# Fitting an antibody to a Nitratifractor YlxR domain protein

The surface this antibody Fv covers runs from the target's lysine-bearing N-terminal loop, across its strands and a short helix, to its C-terminal helix and tail. The target is a YlxR domain-containing protein from Nitratifractor.

Target sequence: MPVKKYPIRMCIACRNREPQHTLIRIQFESGQVMPYRGFGRSSYICRSCSQDSKRIKQLSKRFRIQEDVLVKLLKECTTDG

Starting Fv: VH: DVQLKQSGPGLVQPSQSLSITCTVSGFSLTDSSVHWVRQSPGKGLEWLGVIFSVGFKFYNAAFISRLTISKDNSKSQVFFKMNSLQANDTGIYYCGRVSLETKRSYWGQGTSVTVSS VL: DIQMTQTTSSLSASLGDRVTISCRASQDIEYYVNWYQQKPDGTVKLLIYYTSELASGVPSRFSGSGSGTDYSLTISNLEQEDIATYFCQQTDGYPRTFGGGTKLEIK

Folding the sequences together gives this model.
């Protein structure tokens, strides 16, 4: 019987732990948030935090990025494979 | 319904440029990315690059010196330009995307490109 | 770049068979693998994403598994419509890279 075992990662916004494939994968390069490139440390944000206006406001301040740009970045990292 | 429709010339002379326009409908370029892939008999499927909604672009390093991907959000168009084509660039070029929201991939119909002498 | 290798380039099987198509990555890709079906007319369809998640509208006779560097696609109870070429793709990083494909024929 095959055993499916997804890695568990922590959302950097709410600190809840979820299976990796349910999380939005990003990275920071030179202090800027961007889609994960394939090298270096990943960071993860859960989908609920990406849709929560209070969390987005907090994240946009922390990442020094406009809220609307952050929402779009997180959505396409979620919806685009 | 989601569609990606491609236009551009299919026959290209060596050292000339290839331009393909991918016109999208059923989704917005302001919140989705578009990828470019080609398929050739000698090299199979090769990912060429991506343009993200917020302006990031990643290119396959083998093509970065001669490939430009751009877009016009208001026209729902993504532009693919590749310079200095050679015979081994012959193949079928696709624009497309994978949506994890709908759990489907969407591909343009392909642009068959032949580089002749 | 992450290399994806499908060592079997073609495969022949009978209707009703179970076949497994393998894909190996040059490094750990943390389950970020898609599988695609390309029909003889050239049309391409996503079958599986994230190693084992079934894409929309794909029959349950398709399944995926693997971890680390080794991944596979399994097609149970082969049907005539399964004549196609199957590609793996890593989505762990950029550039995205594909395996060389495995052409499936039914005899």

Every structure and effect here is a computed prediction, untested by experiment. Antibody residues are marked HC (heavy chain) or LC (light chain) and numbered sequentially along each chain; unmarked residues are the target's. Each design is compared with the template, the best so far, and its changes are kept only where stated.

## HC F to V at position 58, LC Y to D at position 31

Would this pair strengthen binding? No, it is predicted to weaken it sharply. In the template, HC F58 lies against R37, while LC Y31 rests on P7 and hydrogen-bonds to the K5 backbone. Without these rings no reliable pose emerges, and either loss could be responsible.

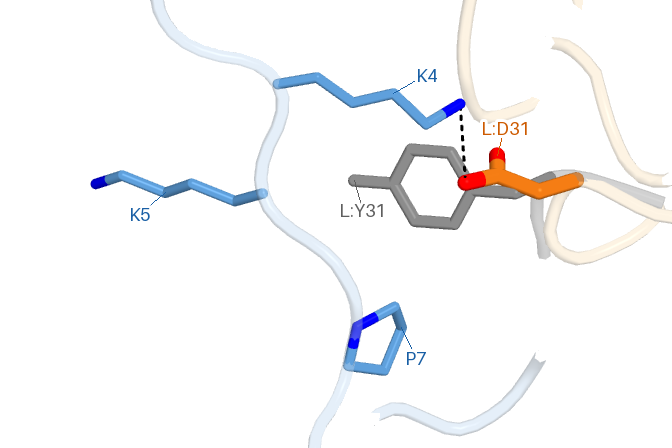
LC Y to D at position 31 near K4, K5 and P7, with the old side chain gray, the new orange and target residues blue. In every panel, a dashed line is a polar contact in that particular model; the text follows the consensus of the predictions, so the two can differ.

## HC F to E at position 56, HC R to H at position 97, LC E to Y at position 53

These changes impair recognition: true? True, the prediction is poorer. HC F56 covers M34, P35 and L73, a nonpolar patch that glutamate scarcely reaches, and HC H97 loses the salt bridge to D80. LC Y53 trades a hydrogen bond to Y6 for one to H21 and contacts both, but the losses apparently dominate.

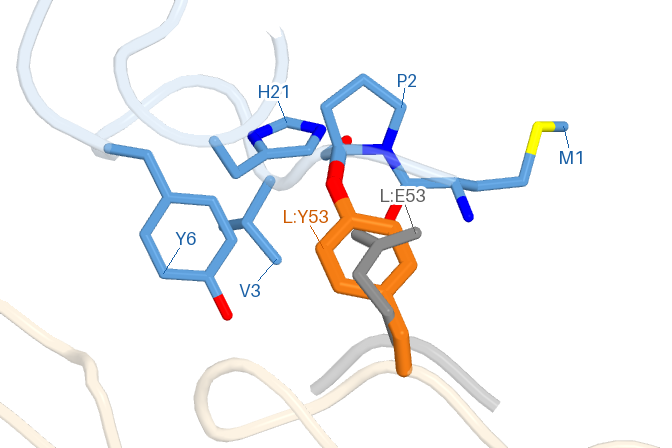
LC E to Y at position 53, near Y6 and H21.

## LC S to D at position 52

Is this a gain-of-binding variant? No, it is modelled as neutral. Aspartate hydrogen-bonds to Y6 just as serine does.

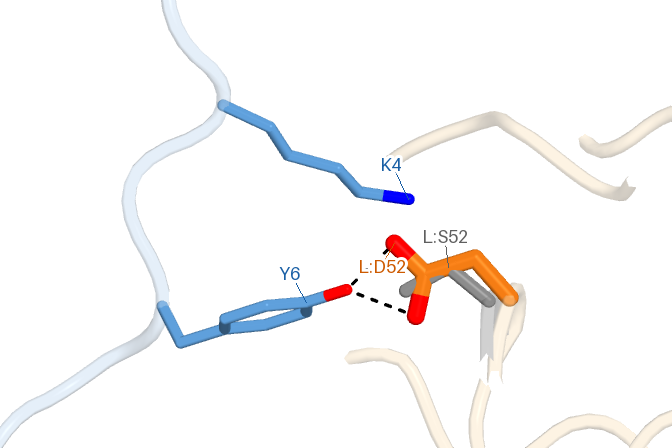
LC S to D at position 52, near K4 and Y6.

## HC L to I at position 100

Would isoleucine tighten binding? No, predicted binding stays about level. Leucine, in CDR-H3, touches T79 and G81 and makes a backbone hydrogen bond with T79; isoleucine touches T78 instead. The contacts do not explain why this costs so little.

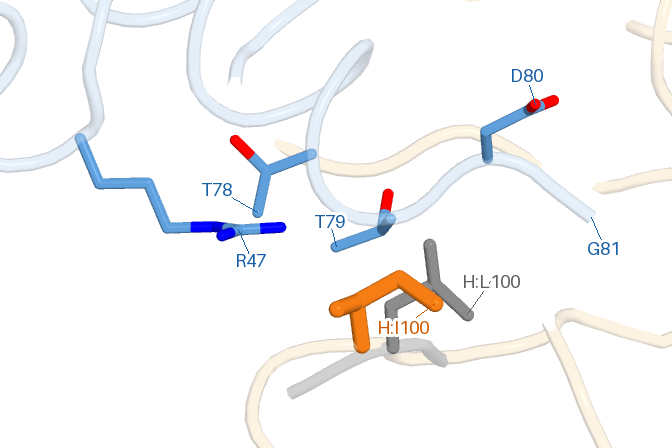
HC L to I at position 100, near T78, T79 and G81.

## HC E to S at position 101, LC Y to A at position 31, LC G to H at position 93

Is it true that this trio impairs recognition? Yes, predicted recognition declines. HC S101 largely lets go of T79, and LC A31 abandons K5 and P7. LC H93 adds packing and a hydrogen bond at G38, seemingly too little to compensate.

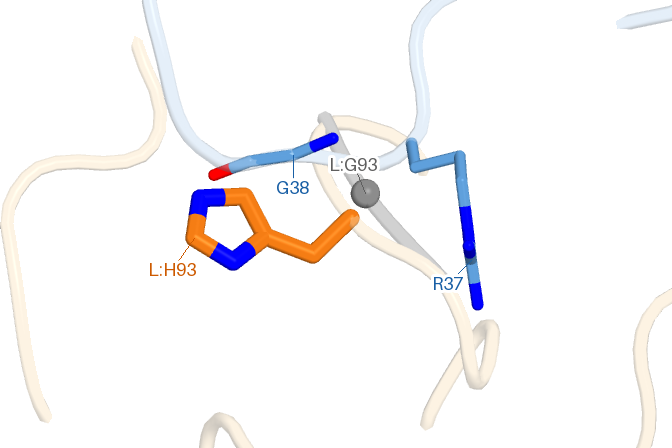
LC G to H at position 93, near R37 and G38.

## LC G to Y at position 93

Should this count as a gain? No, the predicted loss is large. Glycine, in CDR-L3, only grazes R37 and G38, yet tyrosine leaves no trustworthy pose. Histidine still allowed one, so the larger ring may crowd this loop.

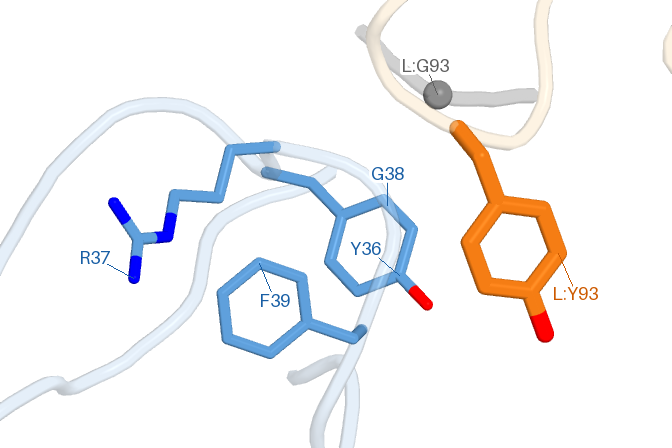
LC G to Y at position 93, near R37 and G38.

## HC S to G at position 32

Would glycine strengthen binding? No, computed binding hardly moves. Serine only skims E76 and D80, so there is little to lose. Nearby, HC T30 and HC D31 pick up K72 without evident benefit.

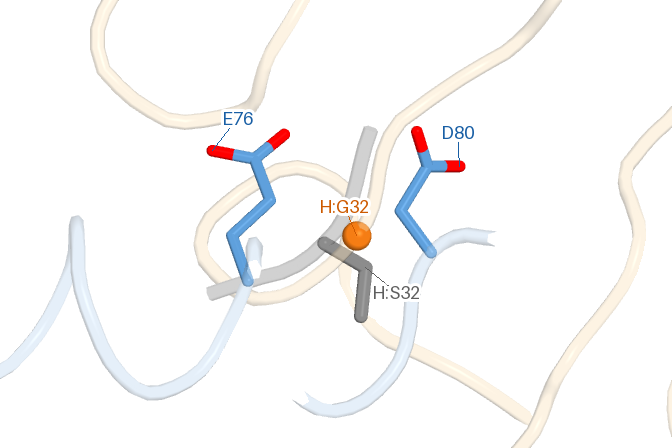
HC S to G at position 32, near E76 and D80.

## LC D to N at position 92

This change impairs recognition: true? Not true; predicted recognition improves, and this design becomes the template. Aspartate makes a salt bridge and a backbone hydrogen bond to R25, whereas asparagine makes just a hydrogen bond. The contacts do not explain the gain, though LC E30 already offers R25 a negative charge.

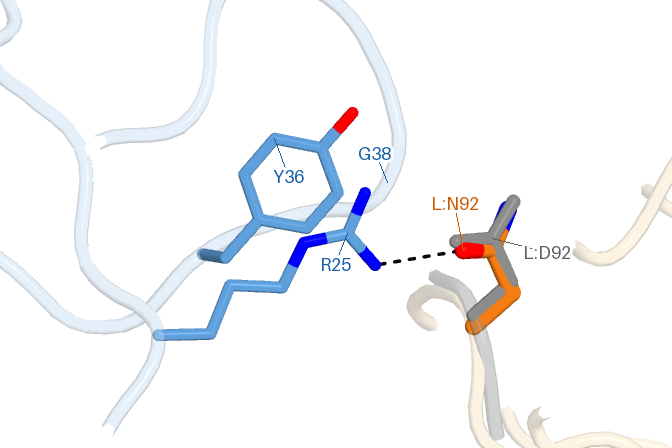
LC D to N at position 92, near R25.

## HC F to K at position 56, LC Y to Q at position 32

Does this pair gain binding? No, it is predicted to lose some. HC K56 withdraws from the nonpolar patch, and LC Q32 only brushes Q20 and R25, which tyrosine covers. New hydrogen bonds to D80 do not rescue the design. Both charges have now fared poorly at HC position 56, though never alone.

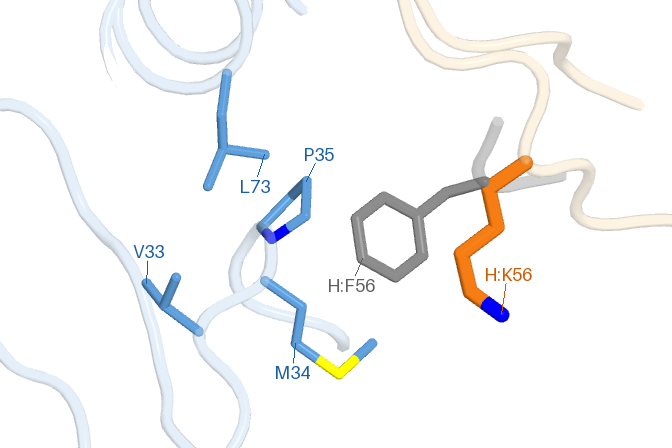
HC F to K at position 56, near M34, P35 and L73.

## HC S to D at position 99, LC E to D at position 30

Would two aspartates strengthen binding? Yes, in the prediction, and both enter the template. LC D30 pairs with R9 in place of R25 and adds a hydrogen bond to Q20. HC D99 merely grazes T79, while HC H35 and LC Y94 gain hydrogen bonds to D80. Neither change can be credited alone.

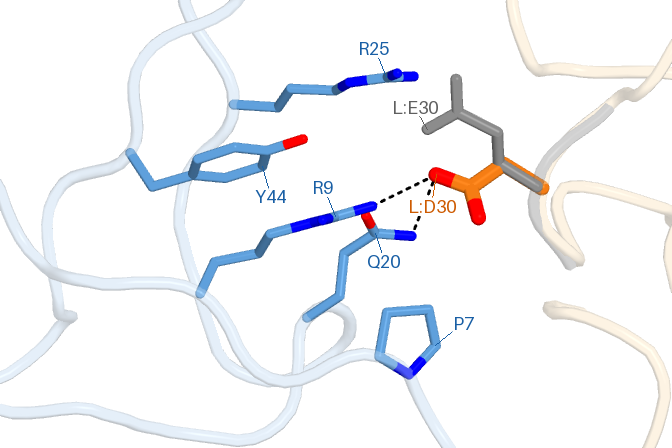
LC E to D at position 30, near R9, Q20 and R25.

## LC Y to A at position 94

Is it true that alanine impairs recognition? Yes, predicted recognition falls steeply. Tyrosine lies against R37, pairs with its backbone and hydrogen-bonds to D80. Alanine shifts to G38 and F39, and HC contacts with L73, D80 and G81 disappear. The ring may hold both chains in register.

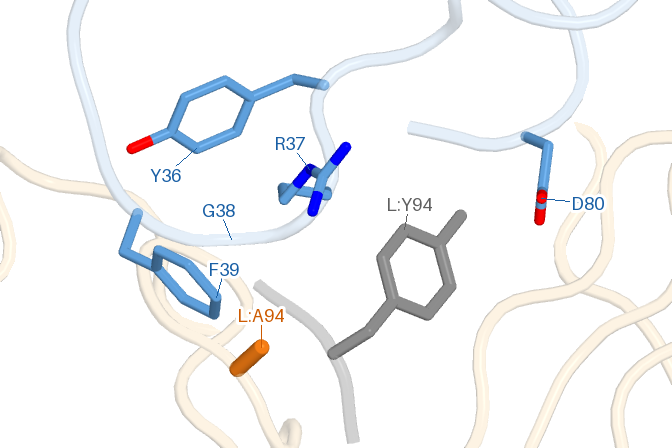
LC Y to A at position 94, near R37, G38, F39 and D80.

## LC R to K at position 96

Is lysine a gain? No, it is computed to be neutral. LC Y94 loses its bond to D80, but lysine keeps arginine's salt bridge to that residue, suggesting that either positive side chain serves.

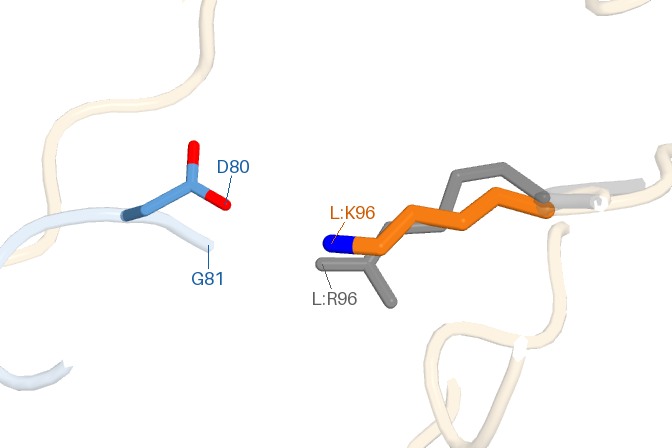
LC R to K at position 96, near D80 and G81.

## HC F to W at position 52

Would tryptophan strengthen binding? Yes, it is predicted to, and it joins the template. Phenylalanine, in CDR-H2, touches P35 and E76. The broader indole also reaches L73, C77 and D80, probably filling the space beside the C-terminal helix better.

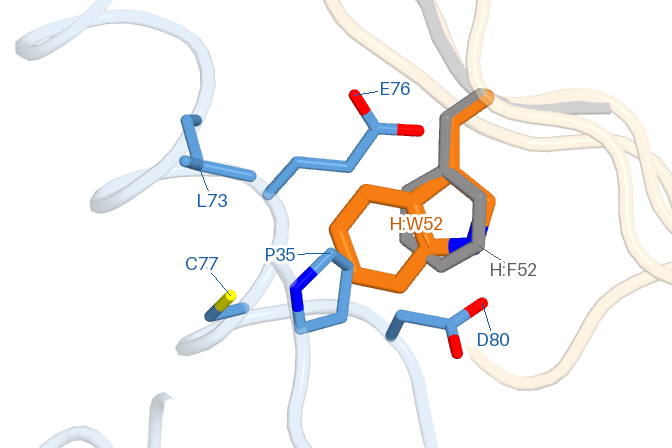
HC F to W at position 52, near P35, L73, E76, C77 and D80.

## HC V to T at position 54, HC L to I at position 100

This pair impairs recognition: true? True, according to the prediction. Polar HC T54 gives up valine's contacts with V69, K72 and L73, and the neighboring rings lose L73 too. HC I100 touches only G81, dropping T79 and D80. Isoleucine was neutral on an earlier template, which casts suspicion on threonine without proving it.

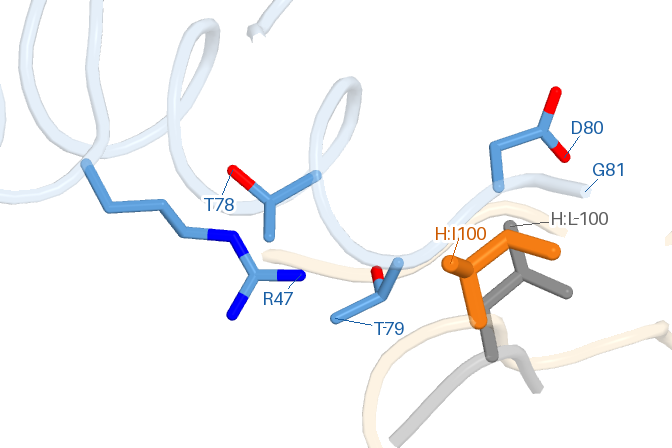
HC L to I at position 100, near T79, D80 and G81.

## LC G to N at position 93

Should asparagine count as a gain? No, modelled binding is much the same. It settles against G38 and hydrogen-bonds to its backbone, so a modest side chain seems to fit here without helping.

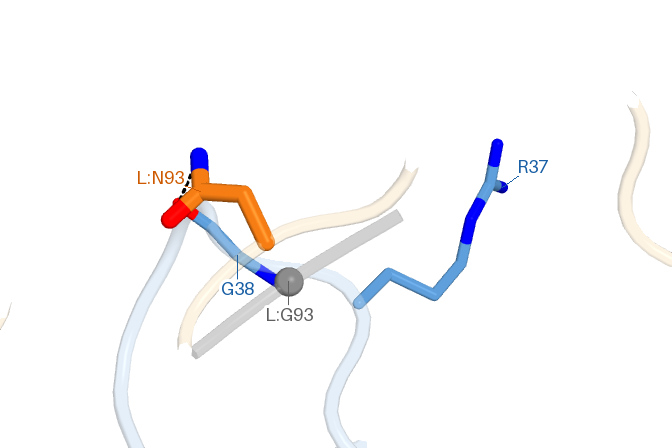
LC G to N at position 93, near R37 and G38.

## HC S to I at position 53, LC Y to N at position 50, LC R to Y at position 96

Would these changes tighten binding? No, predicted binding is far weaker. HC I53 gains packing but loses serine's side-chain hydrogen bond to E76. LC N50 keeps H21 and loses Y6 and Q20. LC Y96 swaps the D80 salt bridge for a hydrogen bond, and HC S33 releases E76 and D80. Any of these could contribute.

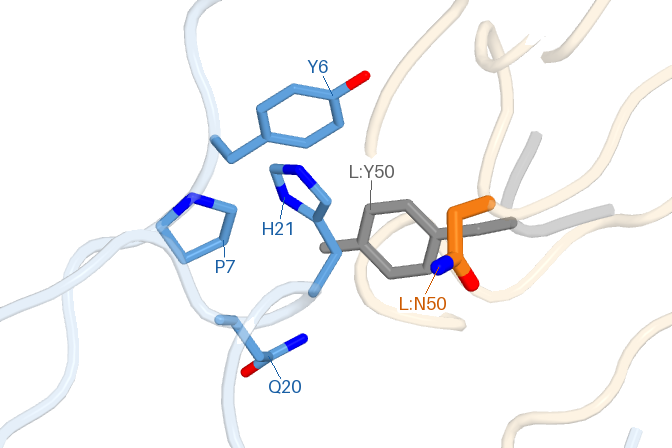
LC Y to N at position 50, near Y6, Q20 and H21.

## HC S to Q at position 32, LC D to P at position 30

Is it true that this pair impairs recognition? No, predicted recognition holds steady. LC P30 forfeits salt bridges to R9 and R25, keeping only a backbone bond to Q20. New contacts may offset this: HC Q32 hydrogen-bonds to T79, and LC Y31 engages K5 and Y6.

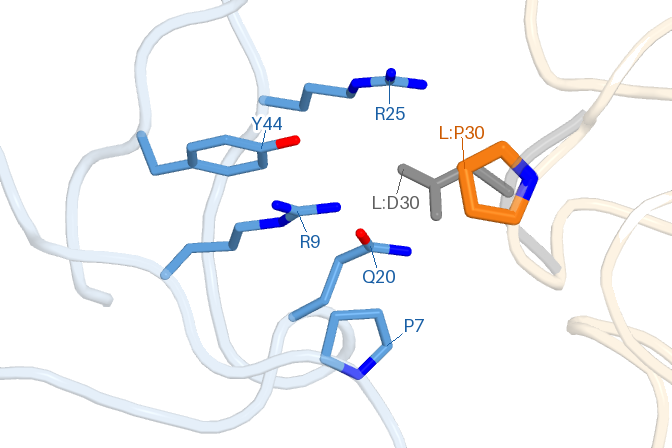
LC D to P at position 30, near R9, Q20 and R25.

## HC S to H at position 32, LC S to D at position 52, LC E to F at position 53

Does this trio gain binding? Yes, a gain is predicted, and it becomes the template. LC D52 takes over the K4 salt bridge and Y6 hydrogen bond from LC E53, while LC F53 lies against Y6 and H21. HC H32 only skims E76 and T79. The aspartate alone was neutral earlier, so the CDR-L2 changes may cooperate, though none is isolated here.

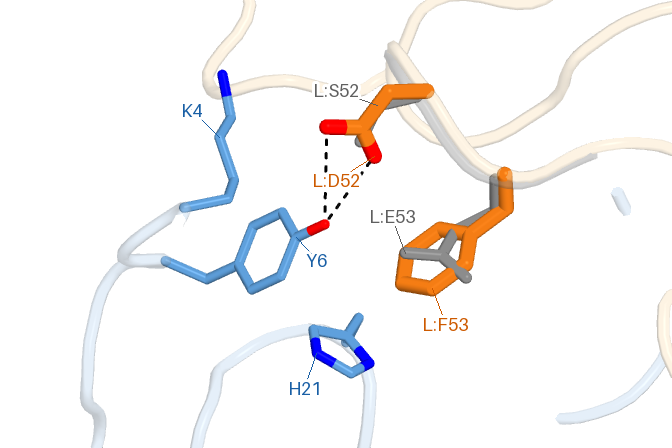
LC S to D at position 52 and E to F at position 53, near K4, Y6 and H21.

## What the target wants

That last template is the best design, predicted to bind far better than the start and with a confidently modelled interface.

Final Fv: VH: DVQLKQSGPGLVQPSQSLSITCTVSGFSLTDHSVHWVRQSPGKGLEWLGVIWSVGFKFYNAAFISRLTISKDNSKSQVFFKMNSLQANDTGIYYCGRVDLETKRSYWGQGTSVTVSS VL: DIQMTQTTSSLSASLGDRVTISCRASQDIDYYVNWYQQKPDGTVKLLIYYTDFLASGVPSRFSGSGSGTDYSLTISNLEQEDIATYFCQQTNGYPRTFGGGTKLEIK

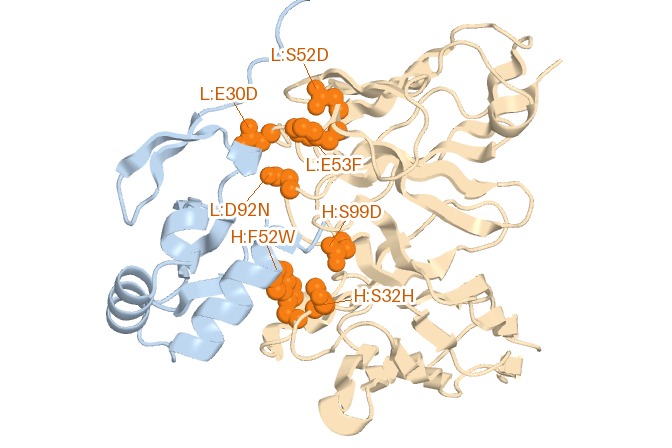
The final complex, target pale blue and antibody pale orange, with changed side chains as orange spheres.

The predictions favor nonpolar cover from CDR-H2: HC W52, V54 and F56 over the surface around P35 and L73. Small hydroxyl side chains, HC S33 and S53, serve D80 and E76. A positive residue at LC position 96 pairs with D80, while the CDR-H3 backbone holds T79 and G81.

On the light chain, they favor aromatics at positions 31, 32, 50 and 53 against Y6, P7, Q20, H21 and R25, along with tyrosine at 94 and neutral asparagine at 92. LC D52 suits K4, and LC D30 suits R9 and R25, although the latter charge appears replaceable.

The clearest things to avoid are alanine at LC position 94 and tyrosine at LC position 93. Combined changes also argue, less directly, against polar or charged residues at HC positions 54 and 56 and against stripping away the other interface rings.